The target is a DUF4911 domain-containing protein from Chloroflexota.

Target sequence: MPEETVRQYLFDRPGFYQIRIVGELDEHWLAHLEGLEISTNPWGKYQKVTQISGWLADQTALSGLLDLLSDLGRVILTVERIETDEEV

Starting nanobody, numbered sequentially rather than by an antibody scheme: QVQLVESGGGLVQAGGSLRLSCAASGFTDNILFMGWYRQAPGKEREFVAAIAVRSGRTYYADSVKGRFTISRDNAKNTVYLQMNSLKPEDTAVYYCAVDARDPYDPYATYDYWGQGTQVTVSS

Folding the sequences together gives this model.
């Protein structure tokens, strides 16, 4: 059974996230997403879905990104934190 | 269609202040964001500040945080940029910009730009 140790503090540590929204992002907002990978492809039933992927410094950074996407009027389809194999 | 008129630019000494304004007219009900970008000679246009119309949340580039304040007049679709503690590196043409929802496609947005106003900060 895995030990309940280092993972208890992941909230304050960087995490790798993938976020999908419907549609495209205007280029002038890309500066707010510096350091993130952005691509637009069909996904599910939608012809244009933008995936935003990369490292965010902590969950507060995630909340700020979601607030921005909501302020831009974007439909958020998925928010996923990708687990890493790294220990401590 | 949205039309944007900027004003308030000029020449100011380092450490001084200026207040930019941008009035939006036309079909303004679809506006999501109002904001400011700037472009210095030989550089790419960069984000300065924006305000979300519905939430009132403000967003700033790191280089201007604590010195610039964006605000909006709800009644007039006018956005202001109060620029304090100006530095020579703030010298640029400042563009008002608006991000608006497409009235015919809920998944699309359009951006609109003003013609720009020059800000020059002398040392």
């Amino acid at each position: 059974m895995p030990e309940e140790t280092v993972r208890q503090y992941l909230f304050d540590r960087p995490g790798f996230y993938q976020i999908r929204i419907v549609g495209e992002l205007d280029e002038h907002w890309l500066a707010h997403l510096e350091g993130l990978e952005i691509s637009t492809n069909p996904w599910g039933k939608y012809q244009k879905v933008t995936q935003i992927s990369g490292w965010l410094a902590d969950q507060t950074a995630l909340s700020g990104l979601l607030d921005l996407l909501s302020d831009l009027g974007r439909v958020i389809l998925t928010v996923e934190r990708i687990e890493t194999d790294e220990e401590v | 269609q949205v039309q944007l008129v900027e004003s308030g630019g000029g020449l100011v000494q380092a450490g001084g202040s200026l207040r930019l304004s941008c009035a939006a007219s036309g079909f303004t009900d679809n506006i999501l964001f109002m904001g400011w970008y700037r472009q210095a000679p030989g550089k790419e246009r960069e984000f300065v500040a924006a305000i979300a119309v519905r939430s009132g949340r403000t967003y700033y580039a790191d280089s201007v945080k604590g010195r610039f304040t964006i605000s909006r007049d709800n009644a007039k679709n006018t956005v202001y940029l109060q620029m304090n503690s100006l530095k020579p590196e703030d010298t640029a043409v400042y563009y008002c910009a608006v991000d608006a929802r497409d009235p015919y496609d809920p998944y699309a947005t359009y951006d609109y730009w003003g013609q720009g106003t020059q800000v020059t900060v002398s040392s």

All structures and outcomes here come from a computational model and, however plausible, have not been measured.

Problem: In the nanobody's CDR3, Tyr110 has no lasting contact with the target. What does Tyr110Leu do?

Solution: Predicted binding is unchanged. Leucine makes no steady contact either, so the starting design remains the parent sequence, on which each mutant is built until a better one replaces it.

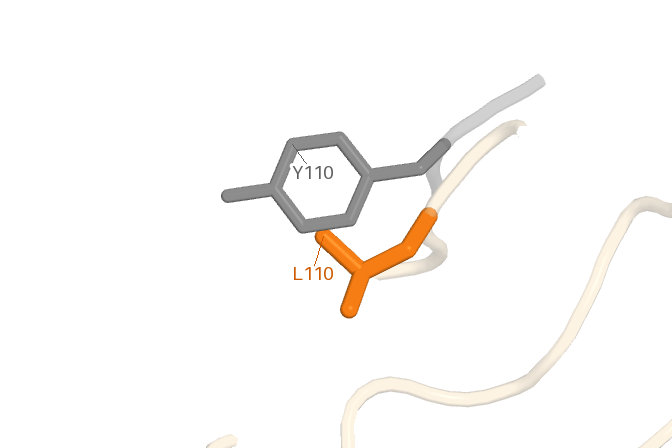
Tyr110Leu, with the old side chain gray and the new one orange; target residues, blue in these close-ups, are too distant to be drawn. Each close-up shows one of several predicted models, with close polar atoms joined by dashes; the description keeps to bonds found in a majority of the models.

Problem: Arg101 in CDR3 rests against the target's loop residue Gly73. How does Arg101Ser fare?

Solution: It is predicted to be tolerated, but is not kept. The short serine loses Gly73 while the binder's Tyr107 gains contact with target Lys48, so loss and gain may cancel.

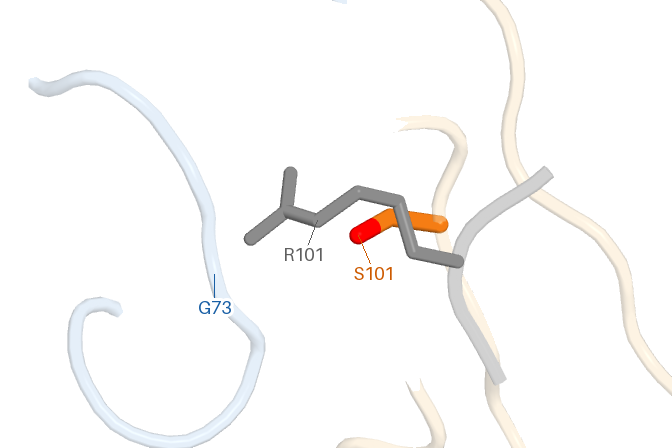
Arg101Ser beside target Gly73.

Problem: Asp99 in CDR3 hydrogen-bonds to target Trp29 but lies near the like charge of target Asp26. What follows from Asp99Ile?

Solution: Predicted binding stays level, and the parent sequence stands. Isoleucine meets the target's His28 and Trp29, and the backbone of binder Tyr107 gains a hydrogen bond to target Arg74. These gains and the relief of repulsion may only offset the lost bond.

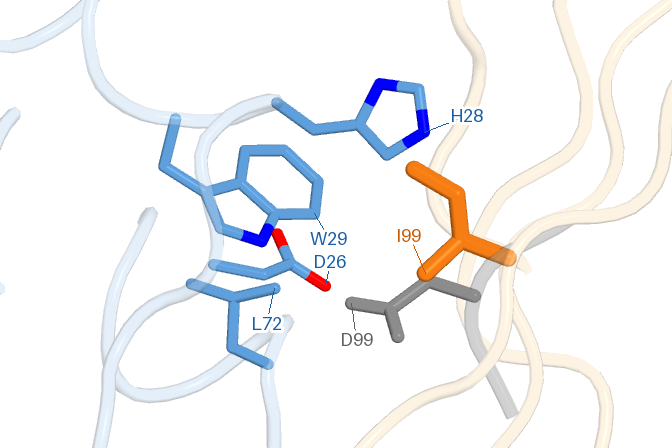
Asp99Ile with target Asp26, His28, Trp29 and Leu72.

Problem: What happens when Tyr110Arg puts a positive charge in place of the CDR3 tyrosine that has no stable target contact?

Solution: The substitution is predicted to be neutral and is set aside. Like tyrosine and leucine, arginine finds no lasting partner, which suggests that this position contributes little to the interface.

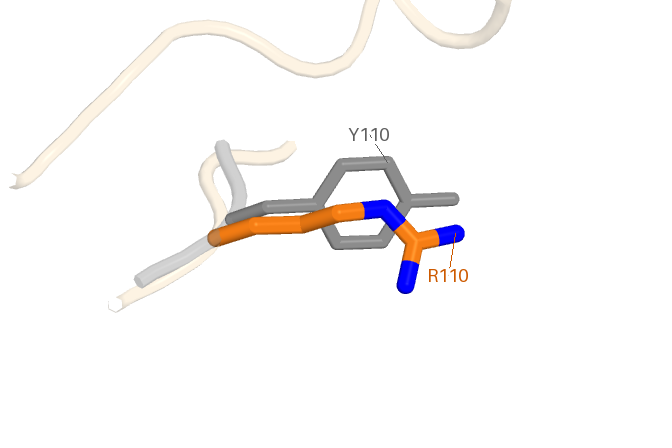
Tyr110Arg, with no target residue near enough to draw.

Problem: Asp99Arg reverses the charge of the CDR3 residue that bonds to target Trp29 and sits near target Asp26. What is the effect?

Solution: Predicted binding is unchanged, so Asp99 stays. Arginine forms a salt bridge with Asp26 and lies against the target's Trp29 and Leu72, but also approaches its positive Arg74. With both charges nearby, the mutant probably trades one repulsion for another.

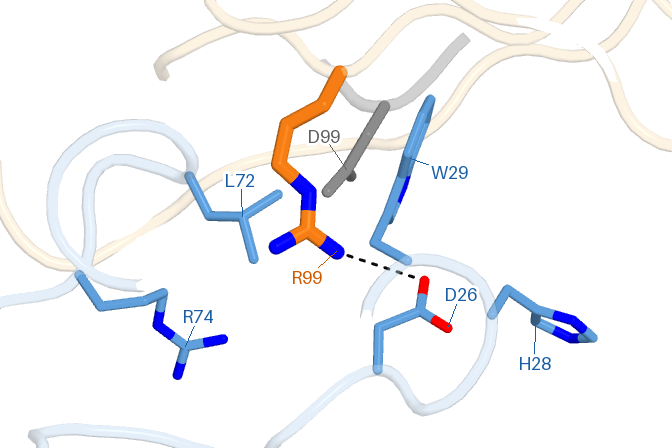
Asp99Arg among target Asp26, His28, Trp29, Leu72 and Arg74.

Problem: Phe33 in CDR1 nestles against the target's helical residues Trp29, Asp71 and Leu72. What does Phe33Leu do?

Solution: It is predicted to strengthen binding, and this mutant becomes the parent sequence. Leucine touches the same residues, so the contacts alone do not explain the gain. A smaller, more flexible hydrophobic side chain may fit this patch more comfortably.

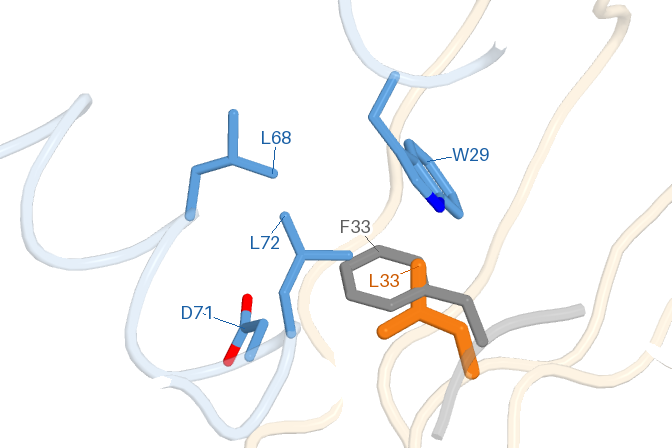
Phe33Leu with target Trp29, Leu68, Asp71 and Leu72.

Problem: Ala108 in CDR3 makes no persistent contact with the target. Does Ala108Gly matter?

Solution: The model predicts about the same binding, and the substitution is dropped. Glycine makes no steady contact either. The binder's Arg101 loses a hydrogen bond to the backbone of target Gly73, at no evident cost.

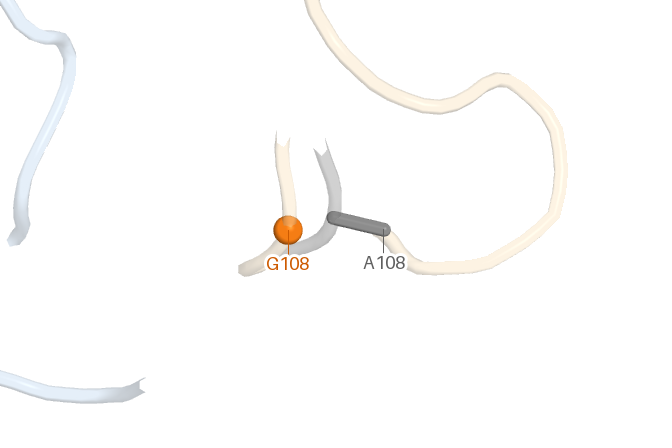
Ala108Gly, with no target residue within drawing range.

Problem: In the parent sequence, Arg101 of CDR3 hydrogen-bonds to the backbone of target Gly73. How does Arg101Glu compare?

Solution: Predicted binding is improved, and Glu101 joins Leu33 in the parent sequence. Glutamate itself has no steady target contact. Instead, binder Tyr107 leaves target Val75, settles against Gly23, and forms hydrogen bonds with the backbones of Glu24 and Gln47. The benefit is probably indirect, through a repositioned CDR3. Serine brought no such gain in the starting design, so simply removing arginine may not suffice.

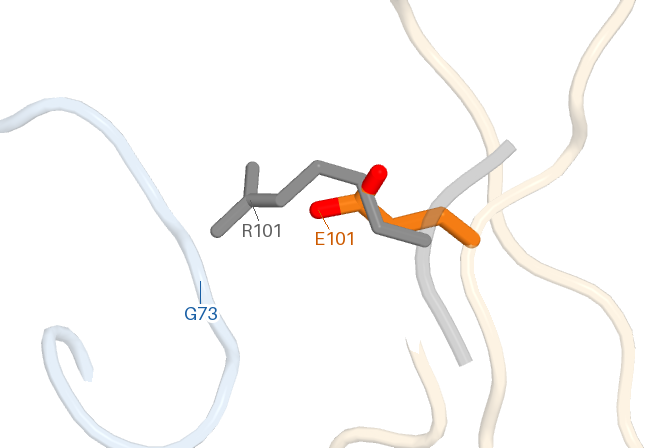
Arg101Glu beside target Gly73.

Problem: Tyr59 in CDR2 leans on target Leu68 and hydrogen-bonds to target Asp71. What comes of Tyr59Lys?

Solution: It is predicted to be severely damaging and is rejected. The model cannot place this mutant on the target with confidence, so its contacts are unknown. Lysine could in principle pair with Asp71, but presumably cannot replace a rigid ring that holds a hydroxyl in position.

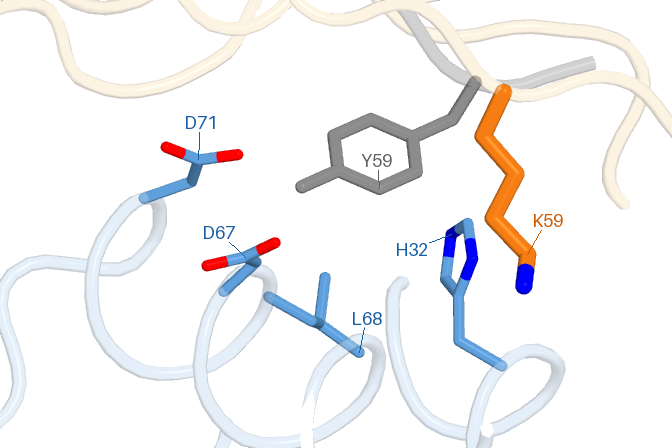
Tyr59Lys with target His32, Asp67, Leu68 and Asp71.

Problem: Asp111 in CDR3 lies close to the similarly charged target Asp26. What does Asp111Ser change?

Solution: Predicted binding is unchanged, and the parent sequence keeps Asp111. Serine removes the repulsion and hydrogen-bonds to the target's Asp26 and His28. The contacts do not explain why this apparently better chemistry brings no gain.

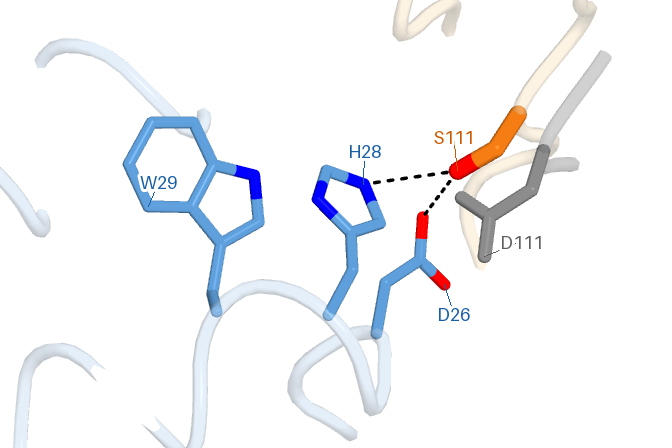
Asp111Ser with target Asp26, His28 and Trp29.

Problem: Tyr107 in CDR3 touches the target's Val22, Gly23, Gln47 and Lys48, bonds backbone to backbone with Glu24, and hydrogen-bonds to the Gln47 backbone. What is the result of Tyr107Ser?

Solution: The substitution is predicted to weaken binding and is discarded. Serine holds none of these contacts. It has a hydroxyl, but is probably too short to span the target's strand and neighboring loops.

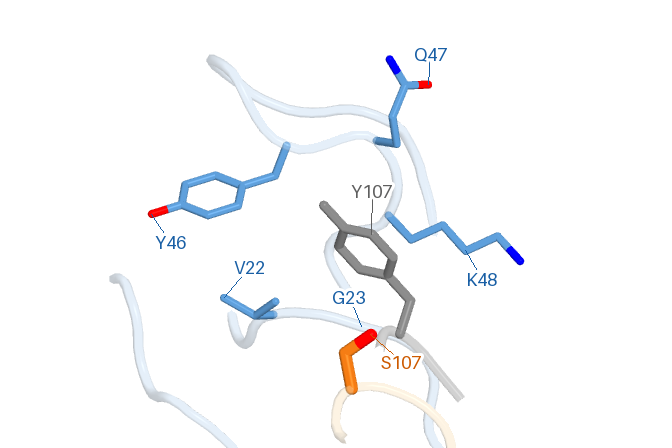
Tyr107Ser with target Val22, Gly23, Tyr46, Gln47 and Lys48.

Problem: Tyr59Phe removes only the hydroxyl from the CDR2 tyrosine that contacts target Leu68 and bonds to target Asp71. How does the mutant fare?

Solution: Predicted binding is sharply reduced, so Tyr59 stays. The ring touches the target's Leu68 and Trp29, but the Asp71 bond is gone. Binder Arg57 gains a bond to the backbone of target Asp67, while Tyr37 loses its bond to the backbone of target His28, Ala50 leaves target Trp29, and Tyr107 leaves target Gly23. The hydroxyl seems to help seat the whole nanobody.

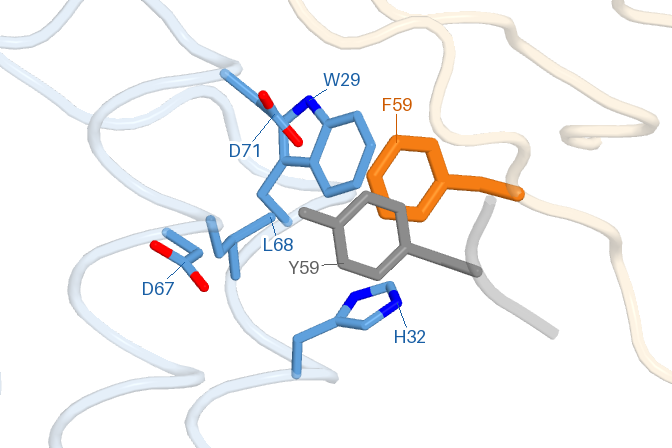
Tyr59Phe with target Trp29, His32, Asp67, Leu68 and Asp71.

Problem: Tyr107 in CDR3 spans the target's Val22, Gly23, Gln47 and Lys48 and bonds to the Glu24 and Gln47 backbones. What does Tyr107Leu do?

Solution: This mutant is predicted to bind more weakly and is not kept. Leucine retains only the Val22 contact. A hydrophobic side chain suits that valine, but apparently cannot hold the polar loop backbone around it.

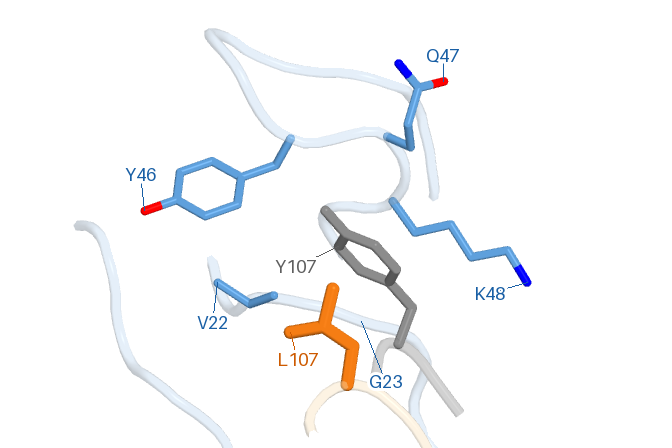
Tyr107Leu with target Val22, Gly23, Tyr46, Gln47 and Lys48.

Problem: Tyr59Thr puts a small hydroxyl-bearing residue in CDR2, where tyrosine reaches the target's Leu68 and Asp71. What happens?

Solution: The predicted damage is large, and the parent sequence stands. Threonine only grazes target His32, and its hydroxyl probably falls short of Asp71. Taken with lysine and phenylalanine, this suggests that the position needs both ring and hydroxyl.

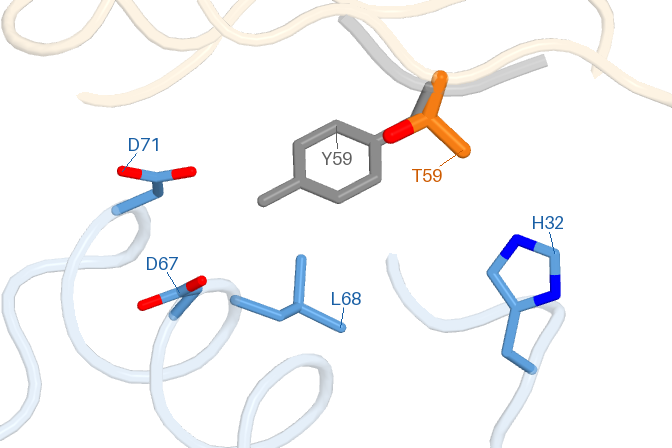
Tyr59Thr with target His32, Asp67, Leu68 and Asp71.

Problem: Thr109 in CDR3 hydrogen-bonds to target Arg74 in the parent sequence. What is the effect of Thr109Leu?

Solution: It is predicted to be tolerated, without being carried forward. Leucine lies against the target's Leu72 and Arg74, and binder Asp99 gains a hydrogen bond to target His28. These contacts may roughly repay the lost threonine bond.

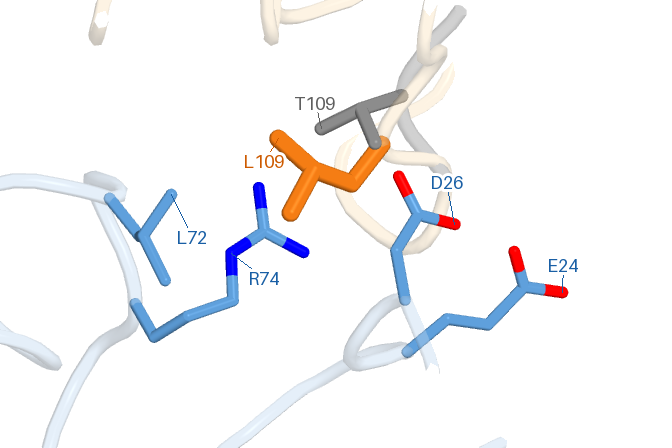
Thr109Leu with target Glu24, Asp26, Leu72 and Arg74.

Problem: Tyr107Phe takes the hydroxyl from the CDR3 tyrosine that covers target Val22, Gly23, Gln47 and Lys48 and bonds to the Glu24 and Gln47 backbones. How does it compare?

Solution: Predicted binding is reduced, and Tyr107 is retained. Like leucine, phenylalanine keeps only Val22, although binder Asp111 gains a hydrogen bond to target Trp29. Even the backbone bond to Glu24 disappears, suggesting that the hydroxyl, at the end of a long ring, anchors this stretch of CDR3.

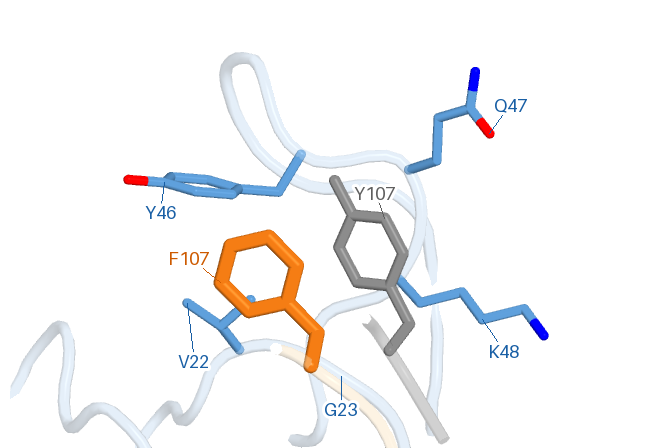
Tyr107Phe with target Val22, Gly23, Tyr46, Gln47 and Lys48.

Problem: Ala52 in CDR2 sits against target Asp71. What does Ala52Lys do next to this acidic residue?

Solution: It is predicted to weaken binding greatly and is rejected. No reliable arrangement of the complex emerges. Although the charges are complementary, lysine is probably too long for the space against the helix and may disturb the binder's other bonds to Asp71.

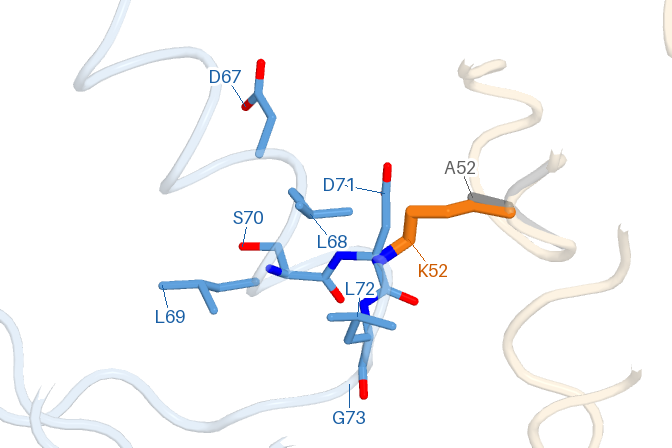
Ala52Lys, overlaid on the parent's pose, with target Asp67, Leu68, Leu69, Ser70, Asp71, Leu72 and Gly73.

Problem: Asp99 in CDR3 now rests against target Trp29, still close to target Asp26. What follows from Asp99Val?

Solution: The substitution is predicted to be damaging and is not kept. Valine touches the target's Trp29 and Leu72, and binder Tyr59 gains contact with target Asp71. However, binder Tyr107 loses target Gly23 and its bonds to the Glu24 and Gln47 backbones. This short residue, branched next to its backbone, may shift CDR3 at a cost that outweighs removing the charge.

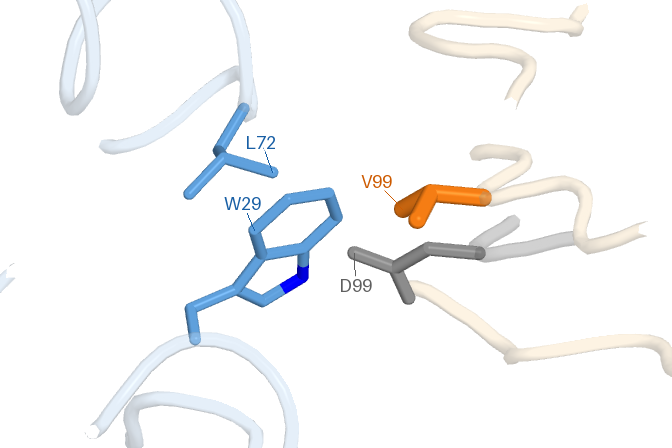
Asp99Val with target Trp29 and Leu72.

Problem: How does Asp99Leu fare at the same CDR3 site, where aspartate touches target Trp29 and faces the like charge of target Asp26?

Solution: It is predicted to be advantageous and enters the parent sequence. Leucine fits against the target's Asp26, Trp29 and Leu72, binder Asp111 gains a hydrogen bond to Trp29, and Tyr107 keeps its contacts. Leucine probably fills a hydrophobic space without adding charge or displacing the loop. Shape seems to matter, since valine and isoleucine both branch nearer the backbone and neither helps, though isoleucine is tested only in the starting design.

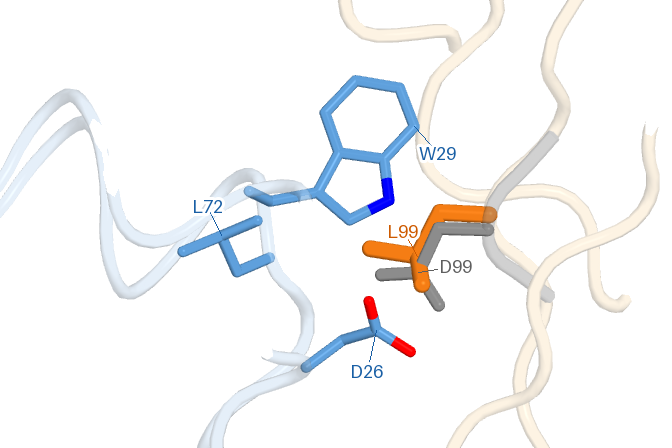
Asp99Leu with target Asp26, Trp29 and Leu72.

The best design overall carries Phe33Leu + Asp99Leu + Arg101Glu. Its predicted binding is greatly improved over the start, and the model has moderate confidence in its interface.

Final sequence: QVQLVESGGGLVQAGGSLRLSCAASGFTDNILLMGWYRQAPGKEREFVAAIAVRSGRTYYADSVKGRFTISRDNAKNTVYLQMNSLKPEDTAVYYCAVLAEDPYDPYATYDYWGQGTQVTVSS

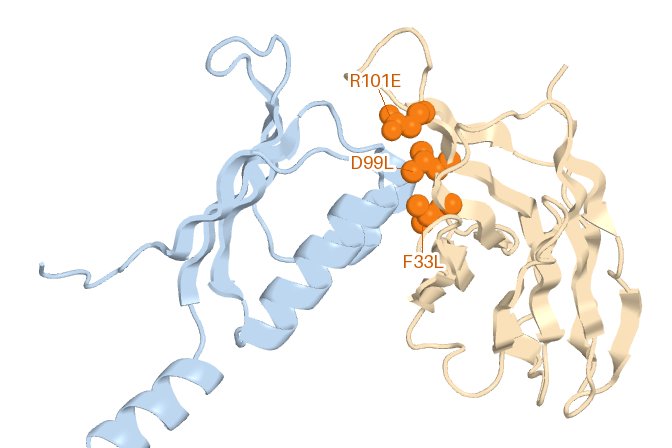
The final complex, with the target pale blue, the binder pale orange and the substituted side chains as orange spheres.

The predictions favor a binder that covers the target's Trp29 and Leu72 with medium-sized hydrophobic side chains, here leucines at 33 and 99. They favor tyrosine at 59, to meet target Leu68 and Asp71, and at 107, to link target Val22 with the adjacent loops. Both sites appear to need ring and hydroxyl together. Glutamate is preferred at 101, apparently for its effect on Tyr107, and a small residue at 52. In the model, binder Ser55 and Arg57 also engage target Asp71, while framework Tyr37, Phe47 and Trp113 cover the helix bearing His28 and His32, though none of these is varied.

The predictions argue against replacing Tyr59 or Tyr107, against lysine at 52 despite the nearby acid, and against valine at 99. Arginine at 99 offers no predicted gain between target Asp26 and Arg74, and positions 108 to 111 accept the substitutions tried without benefit.